Fitting an antibody to the helical face of YybR

How does a binder grip a surface where oily side chains lie among charges of both signs? That is the problem posed by this largely helical site on YybR, a putative HTH-type transcriptional regulator from Pseudomonadota. All structures and outcomes here are computed, and none has been tested by experiment.

Target: MTNEKRPPWNPYLATCPTRQVLDCVADKWAVLIIGLLLGGPRRFGELRRDIEGVSQKMLTQTLRSLERDGIIDRKVFASVPPKVEYSLSTLGESLATALDELRLWAEKNIEDVLRNRELYDGASDRQE

Starting antibody Fv: VH: QVQLVQSGAELKKPGASVKLSCKASGYPSKFFYISWVKQATGQGLEWIGEIYLPTGRTYYNEKFKGRATLTADKSTSTAYMELRSLRSEDSAVYFCARYNFWTEENIWGTGTTVTVSS VL: DIQMTQSPSSLSASVGDRVTITCKASDHIYKSLAWYQQKPGQAPRLLISGASRRQTGVPSRFSGSGTGKDYTLTISSLQPEDFATYYCQQLFRSPRTFGGGTKVEIK

Backbone model:
């Protein structure tokens, strides 16, 4: 039996770039930031206010990561004090399309998901 | 700033069709629904249907299915509702509204009055 | 389809009164509910999203609560500009149905 040549990108390898992008999408703060930015540019304070439970440290780290990957743009306006806005890049809008398809799946199937959750919880105190 | 600009008042005879427009201006091209809502004089709000702009997919209130057609032109950010086989009970104000699932923004147009009379 | 039963259909109140309006969904809507204010000749105005999240520019006297099938809009101290018709809408799934409305009138 011959081994077939593996594709260049394998998400089961820790160093695979595809896996690193998938990890970004799995970050709840990243998803929430991308979701809010679909409504247009936002300032740091607006994002912090609208993302319940996020600390300033986590928001800063996540925004920096998204900017590093080119998913968001950070724009500094010359004013006193300086105004900083974050917005989706073209790449970020492309990623948002994939996230929205996942949202559409969730919307279509949420009743099934919630029904299964209720059945699981109603079986109560499962013997572990 | 986002605004929903609706087409002007319409006077129609029974059996005719009307096509209403709803233009979203001043907003970035983002993922949202345009929904249509009927309000007859002195009556409540009745959801007609929605179109999801990115995909063109539509959902209709069964009451209007077969008579209402929702379309959109992404290049002009304009949604349309065509209502066919008009009757006197179709006389109403018709609102469009924009709903964004991610931001929970919900913005309404000013409405278009349709009058159906013989 | 999820039916929204809103009550009362109308009420009379004086400035300063506490007003409570309820909406009951025929199925669980998981707080996916909006409250609107509408004045004659105008489009509805969004007051509250997500059952309890007050919109920017909406006075603090407006509050929403509820879970499951039962939701409430409260106006803690009615003001002259609050005389209007109020609607709930479930946004959980299409068709995104409205309650029948509650007209709040001057006593």
């Amino acid at each position: 039996m011959t081994n077939e040549k593996r594709p260049p990108w394998n998400p089961y390898l820790a160093t695979c770039p595809t896996r690193q992008v998938l990890d970004c999408v799995a970050d709840k703060w990243a998803v929430l930031i991308i979701g809010l930015l679909l409504g247009g540019p936002r300032r740091f304070g607006e994002l912090r206010r609208d993302i319940e439970g996020v600390s300033q440290k986590m928001l800063t780290q996540t925004l920096r990561s998204l900017e590093r990957d080119g998913i968001i743009d950070r724009k500094v306006f010359a004013s006193v004090p300086p105004k900083v806005e974050y917005s989706l890049s073209t790449l970020g809008e492309s990623l948002a399309t994939a996230l929205d398809e996942l949202r559409l799946w969730a919307e279509k199937n949420i009743e099934d998901v919630l029904r299964n959750r209720e059945l699981y919880d109603g079986a109560s105190d499962r013997q572990e | 700033q986002v605004q929903l600009v609706q087409s002007g008042a319409e006077l129609k005879k029974p059996g005719a069709s009307v096509k209403l427009s709803c233009k979203a201006s001043g907003y970035p091209s983002k993922f949202f629904y345009i929904s249509w809502v009927k309000q007859a004089t002195g009556q409540g709000l009745e959801w007609i249907g929605e179109i999801y702009l990115p995909t063109g997919r539509t959902y209709y209130n069964e009451k209007f299915k077969g008579r209402a057609t929702l379309t959109a032109d992404k290049s002009t950010s304009t949604a349309y509702m065509e209502l066919r086989s008009l009757r006197s009970e179709d006389s109403a104000v018709y609102f469009c509204a924009r709903y964004n699932f991610w931001t929970e923004e919900n913005i309404w147009g000013t409405g278009t009055t349709v009058t159906v009379s013989s | 389809d999820i039916q929204m039963t809103q009550s009362p259909s109308s009420l009379s109140a004086s400035v300063g009164d506490r007003v409570t309006i309820t909406c009951k969904a025929s199925d669980h809507i998981y707080k996916s509910l909006a409250w609107y204010q509408q004045k004659p000749g105008q489009a509805p105005r969004l007051l509250i999203s997500g059952a309890s999240r007050r919109q920017t520019g909406v006075p603090s006297r407006f509050s929403g609560s509820g879970t499951g099938k039962d939701y409430t809009l409260t106006i803690s101290s009615l003001q002259p500009e609050d005389f209007a018709t109020y609607y709930c809408q479930q946004l959980f799934r299409s068709p995104r149905t409205f309650g029948g409305g509650t007209k709040v009138e001057i006593k």

Numbering runs sequentially along each chain. Binder residues are marked VH or VL, and residues with neither mark belong to the target. Each round starts from the working design, the best so far.

Problem: Round 1 changes F to Y at position 101 of VH, in CDR-H3, where the ring rests against R103. What does an added hydroxyl do?

Solution: The design ranks higher and becomes the working design. The tyrosine still lies against R103, while VH Y33 gains a hydrogen bond to D100 and VH Y52 one to T97. The benefit may come from this resettling, although VH F31 loses L38 and T97.

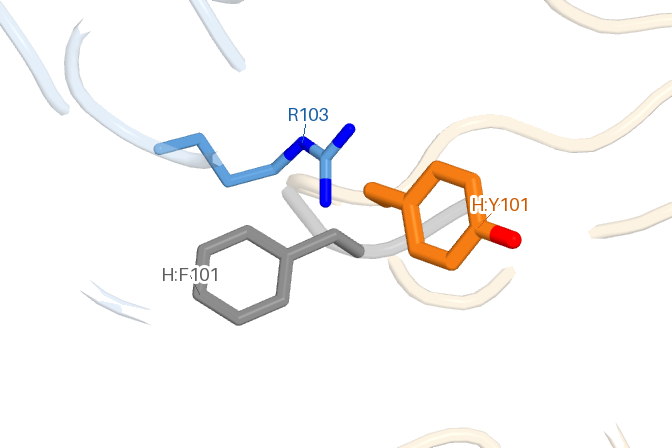
F to Y at VH position 101 beside R103, with the old side chain gray, the new one orange and the target blue. These views use one predicted model apiece and draw its polar contacts as dashes; the description keeps to bonds found in a majority of the models.

Problem: Round 2 changes R to Y at position 57 of VH and F to Y at position 92 of VL. The arginine pairs with E101 and touches L104, and the phenylalanine meets I110. How do two tyrosines fare?

Solution: The variant ranks far lower, with no reliable placement on the target. A lost salt bridge or a hydroxyl beside oily I110 could be responsible.

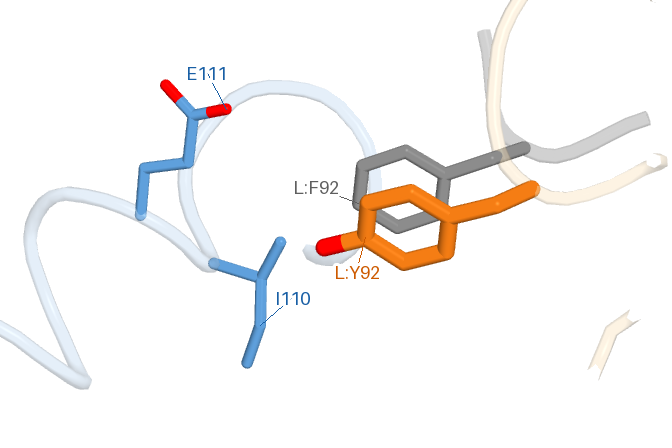
F to Y at VL position 92, with I110 and E111.

Problem: Round 3 changes D to F at position 27 and R to P at position 96, both in VL. The aspartate sits near like-charged E111, while the arginine bridges to E107 but lies close to positive R103. What follows from removing both charges?

Solution: Binding is predicted to weaken greatly, and the pose is uncertain. Proline may distort CDR-L3, outweighing any relief from repulsion, but neither change is tested alone.

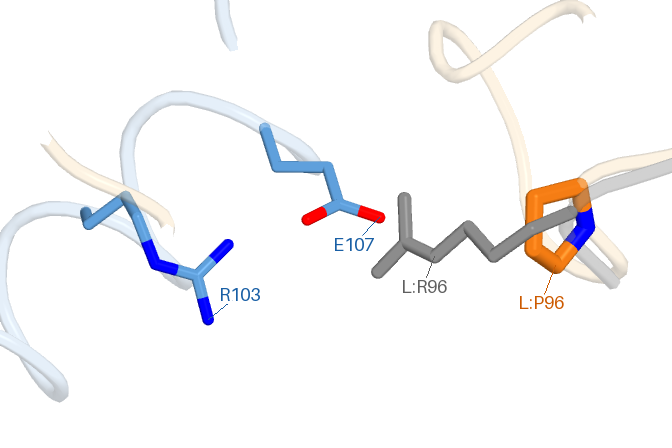
R to P at VL position 96, laid onto the earlier pose, with R103 and E107.

Problem: Round 4 again changes R to Y at position 57 of VH, with S to P at position 94 of VL, which only grazes E107. Does the partner change matter?

Solution: This pair ranks lower and yields no dependable pose. The tyrosine is a shared suspect with round 2, though proline could also strain its loop.

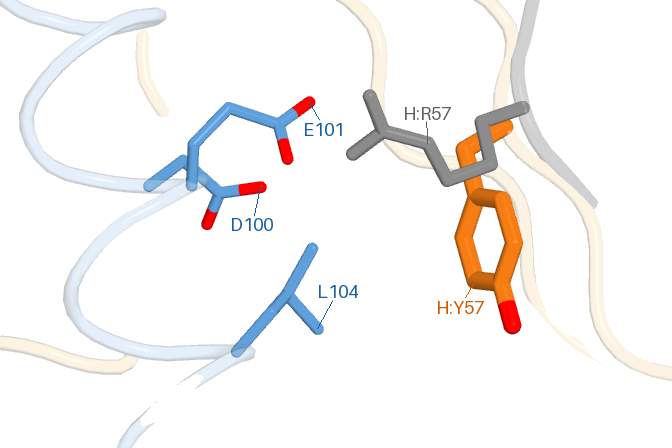
R to Y at VH position 57, laid onto the earlier pose, with D100, E101 and L104.

Problem: Round 5 changes F to K at position 31 of VH, in CDR-H1, where the ring touches E93. How does lysine compare beside this acid?

Solution: Predicted binding weakens sharply, and the model cannot place the binder with confidence. The broad nonpolar ring probably offers more than a possible charge pair.

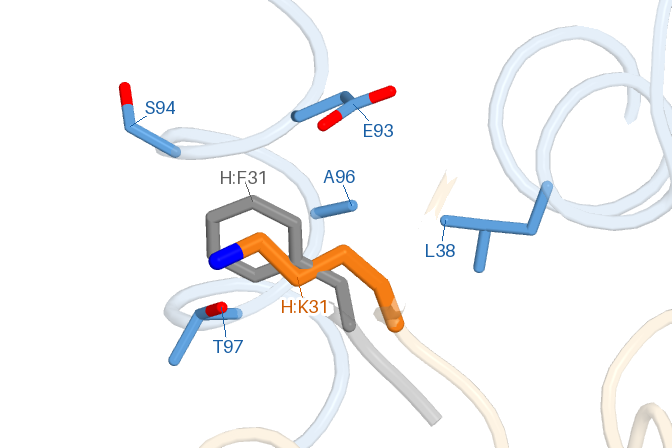
F to K at VH position 31, with L38, E93, A96 and T97.

Problem: Round 6 changes T to Y at position 55 and N to L at position 100, both in VH. The threonine brushes T97, and the asparagine hydrogen-bonds to the backbone of G35. What does more hydrophobic bulk do?

Solution: The design ranks lower. With its pose unresolved, the contacts cannot explain why.

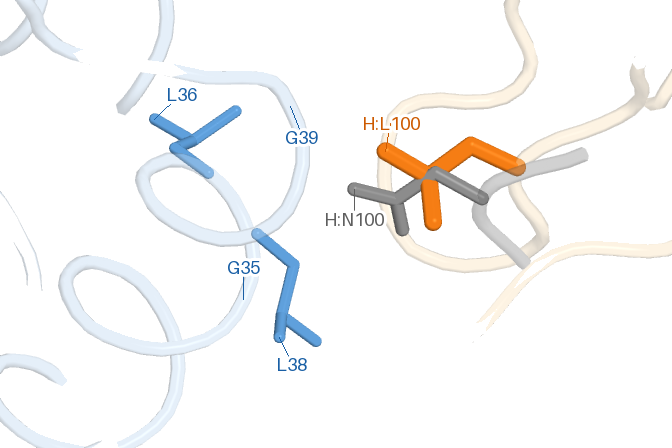
N to L at VH position 100, with G35, L36, L38 and G39.

Problem: Round 7 changes S to T at position 29 and Y to R at position 52, both in VH. The serine skims E93, while the tyrosine hydrogen-bonds to T97 and lies against D100. How does this exchange compare?

Solution: The rank is about level, so the working design stays. The arginine forms salt bridges with D100 and E101, and the threonine bonds to the L38 backbone. Losses, including the bond from VH N100 to G35, may offset these gains.

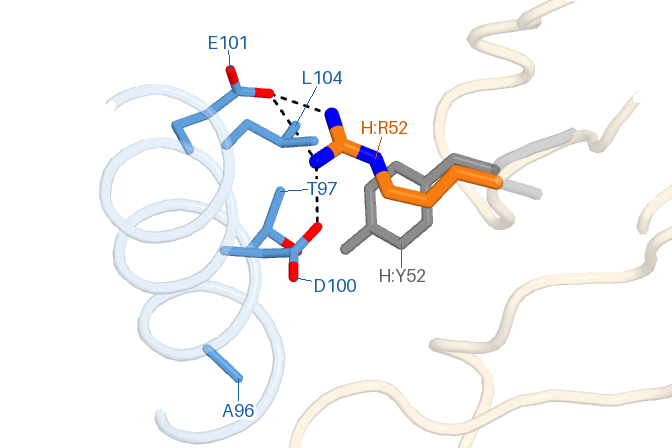
Y to R at VH position 52, with T97, D100 and E101.

Problem: Round 8 changes P to R at position 54 and R to E at position 57, both in CDR-H2 of VH. The proline hardly reaches T97, and the arginine pairs with E101. What happens when the charges are rearranged?

Solution: Binding is predicted to strengthen, and both changes carry forward. VH R54 bridges to D100 and E101, VH E57 pairs with K108, and VH F31 settles against L38, T97 and D100. The loop's charges seem better matched to the helix.

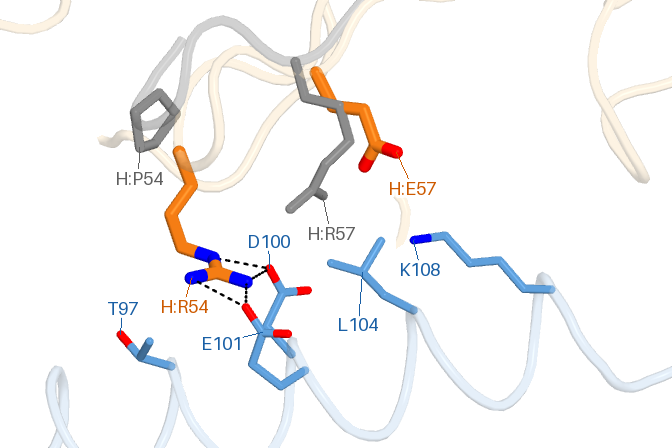
P to R at VH position 54 and R to E at VH position 57, the old binder laid onto the new pose, with D100, E101 and K108.

Problem: Round 9 changes F to L at position 31 of VH, which now contacts L38, A96, T97 and D100. Are these nonpolar side chains interchangeable?

Solution: Leucine ranks lower. It loses T97, and VH R54 fits less closely against D100, suggesting that the ring's breadth matters.

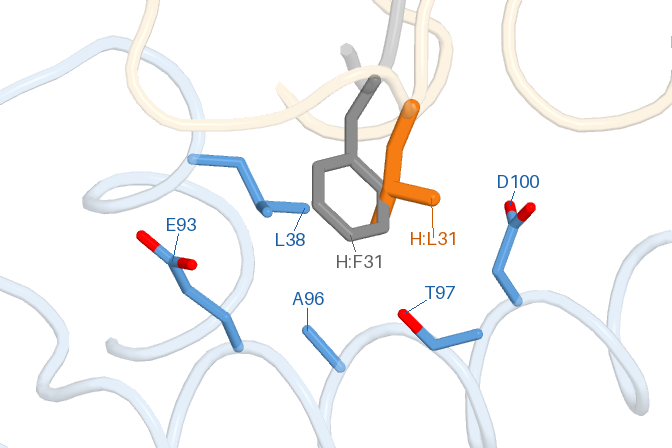
F to L at VH position 31, with L38, A96, T97 and D100.

Problem: Round 10 changes F to R at position 31 and Y to M at position 33, both in VH. The phenylalanine covers that same patch, and the tyrosine leans on and hydrogen-bonds to R103. How do flexible chains serve here?

Solution: The variant ranks much lower and has no trustworthy pose. This fits a need for the ring at VH position 31, though methionine may contribute.

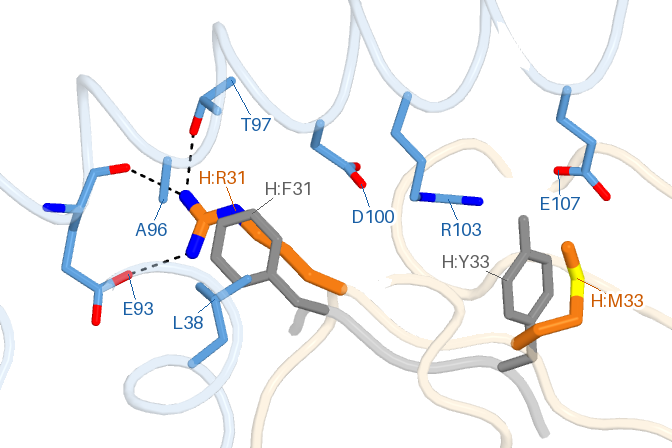
F to R at VH position 31 and Y to M at VH position 33, with L38, T97, D100 and R103.

Problem: Round 11 changes L to M at position 53 and T to N at position 55, both in VH. The leucine has no lasting target contact, and the threonine grazes E101 and L104. What is the effect?

Solution: The rank hardly moves, and neither is kept. Methionine stays clear and asparagine only brushes L104, so both appear peripheral.

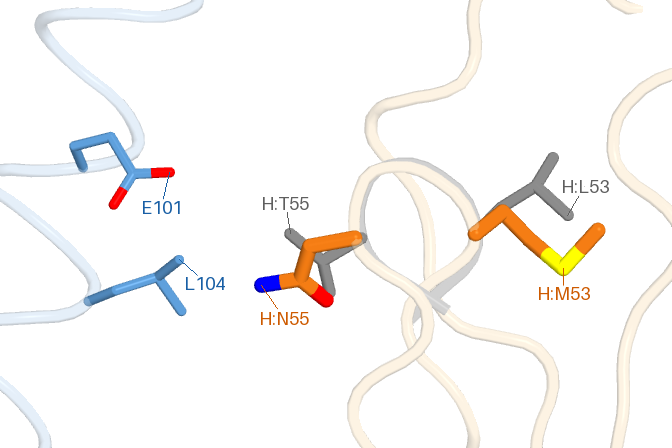
L to M at VH position 53 and T to N at VH position 55, with E101 and L104.

Problem: Round 12 changes E to A at position 57 of VH, the partner of K108. What is that salt bridge worth?

Solution: Predicted binding is essentially unchanged, and glutamate stays. Alanine makes no stable contact, so the bridge seems dispensable, pointing to VH R54 as the likelier source of round 8's gain.

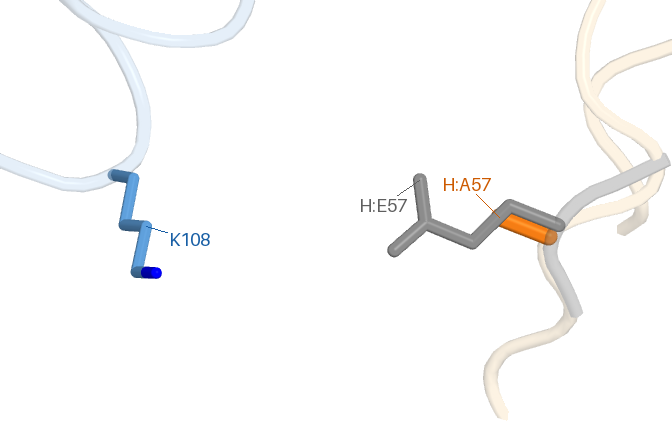
E to A at VH position 57, with K108.

Problem: Round 13 changes Y to G at position 33 and Y to Q at position 52, both in VH. Both tyrosines hydrogen-bond to R103, and the second also engages D100 and L104. What follows without their rings?

Solution: The design ranks about the same and is not adopted. Glycine loses contact, but glutamine bonds to R103 and E107, and VH F32 reaches L38 and G39, perhaps compensating.

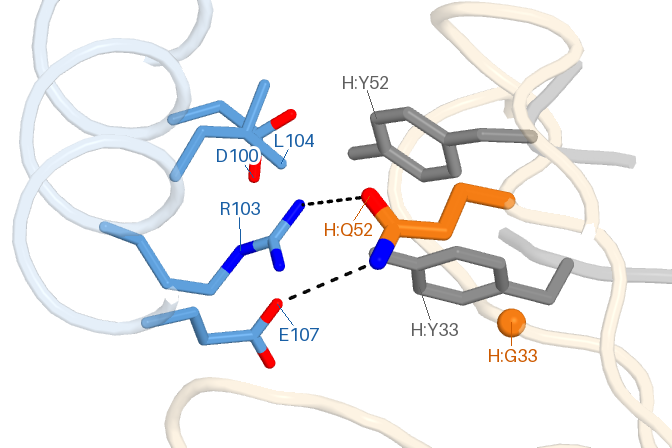
Y to G at VH position 33 and Y to Q at VH position 52, with D100, R103, L104 and E107.

Problem: Round 14 changes N to M at position 100 of VH and S to T at position 94 of VL. The asparagine now only skims L38 and G39, and the serine has no regular contact. How does this pair do?

Solution: It ranks higher and joins the working design, even though VL R96 loses its bridge to E107. Methionine nestles against L38 and G39 while threonine stays clear, making methionine the likelier cause. Its flexibility may suit this spot better than round 6's branched leucine, though neither is tested alone.

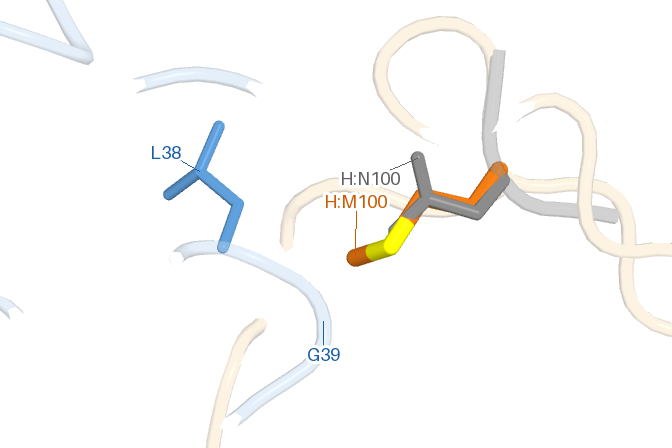
N to M at VH position 100, with L38 and G39.

Problem: Round 15 changes L to M at position 53 of VH, which stands clear of the target, and R to K at position 53 of VL, which brushes D50 and E52. Do these substitutions register?

Solution: The rank holds roughly steady, and the working design remains. Neither new residue keeps a contact, so little seems at stake.

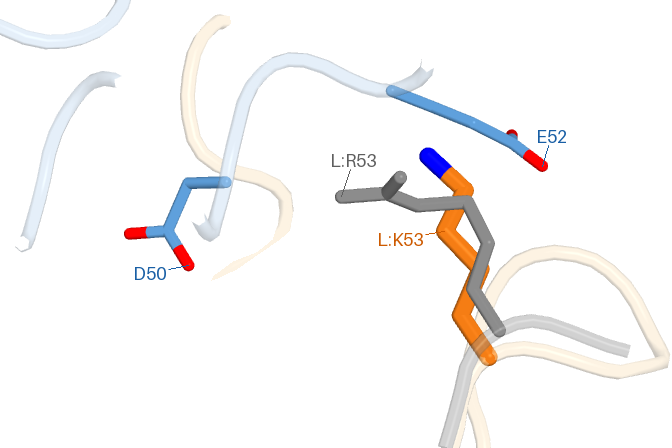
R to K at VL position 53, with D50 and E52.

Problem: Round 16 changes R to Y at position 54 and M to K at position 100, both in VH. The arginine bridges to D100 and E101, and the methionine covers L38 and G39. What does relocating the positive charge do?

Solution: Binding is predicted to weaken greatly. Tyrosine touches T97 without replacing the salt bridges, and lysine scarcely meets L38 and G39. Both losses plausibly contribute.

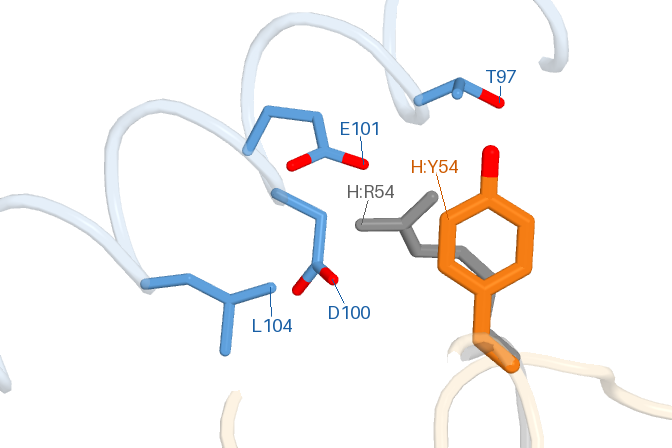
R to Y at VH position 54, with T97, D100 and E101.

The best design overall comes from round 14 and carries VH R54, E57, M100 and Y101 with VL T94. It ranks far higher than the start, with a moderately confident predicted interface.

Final design: VH: QVQLVQSGAELKKPGASVKLSCKASGYPSKFFYISWVKQATGQGLEWIGEIYLRTGETYYNEKFKGRATLTADKSTSTAYMELRSLRSEDSAVYFCARYMYWTEENIWGTGTTVTVSS VL: DIQMTQSPSSLSASVGDRVTITCKASDHIYKSLAWYQQKPGQAPRLLISGASRRQTGVPSRFSGSGTGKDYTLTISSLQPEDFATYYCQQLFRTPRTFGGGTKVEIK

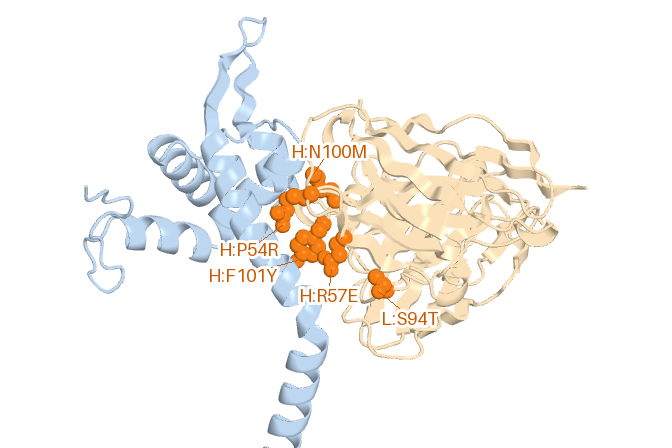
The whole final complex, target pale blue and binder pale orange, with side chains that differ from the start as orange spheres.

The predictions favor nonpolar cover around L38, with an aromatic ring at VH position 31 and methionine at VH position 100. They also favor arginine at VH position 54 facing D100 and E101, and tyrosine at VH position 101 against R103.

Other modelled contacts are never tested alone. VH W102 lies among V31, G35, L38, L99 and R103, and VL F92 and Y30 cover I110 and L114. VH E105 pairs with R42, and VL R93 with E111.

The predictions argue against leucine or a positive charge at VH position 31. Less certainly, since they come in pairs, they disfavor lysine at VH position 100, tyrosine at VH positions 54 or 57, and new prolines in CDR-L3. Added salt bridges do not always help, and the one to K108 appears optional.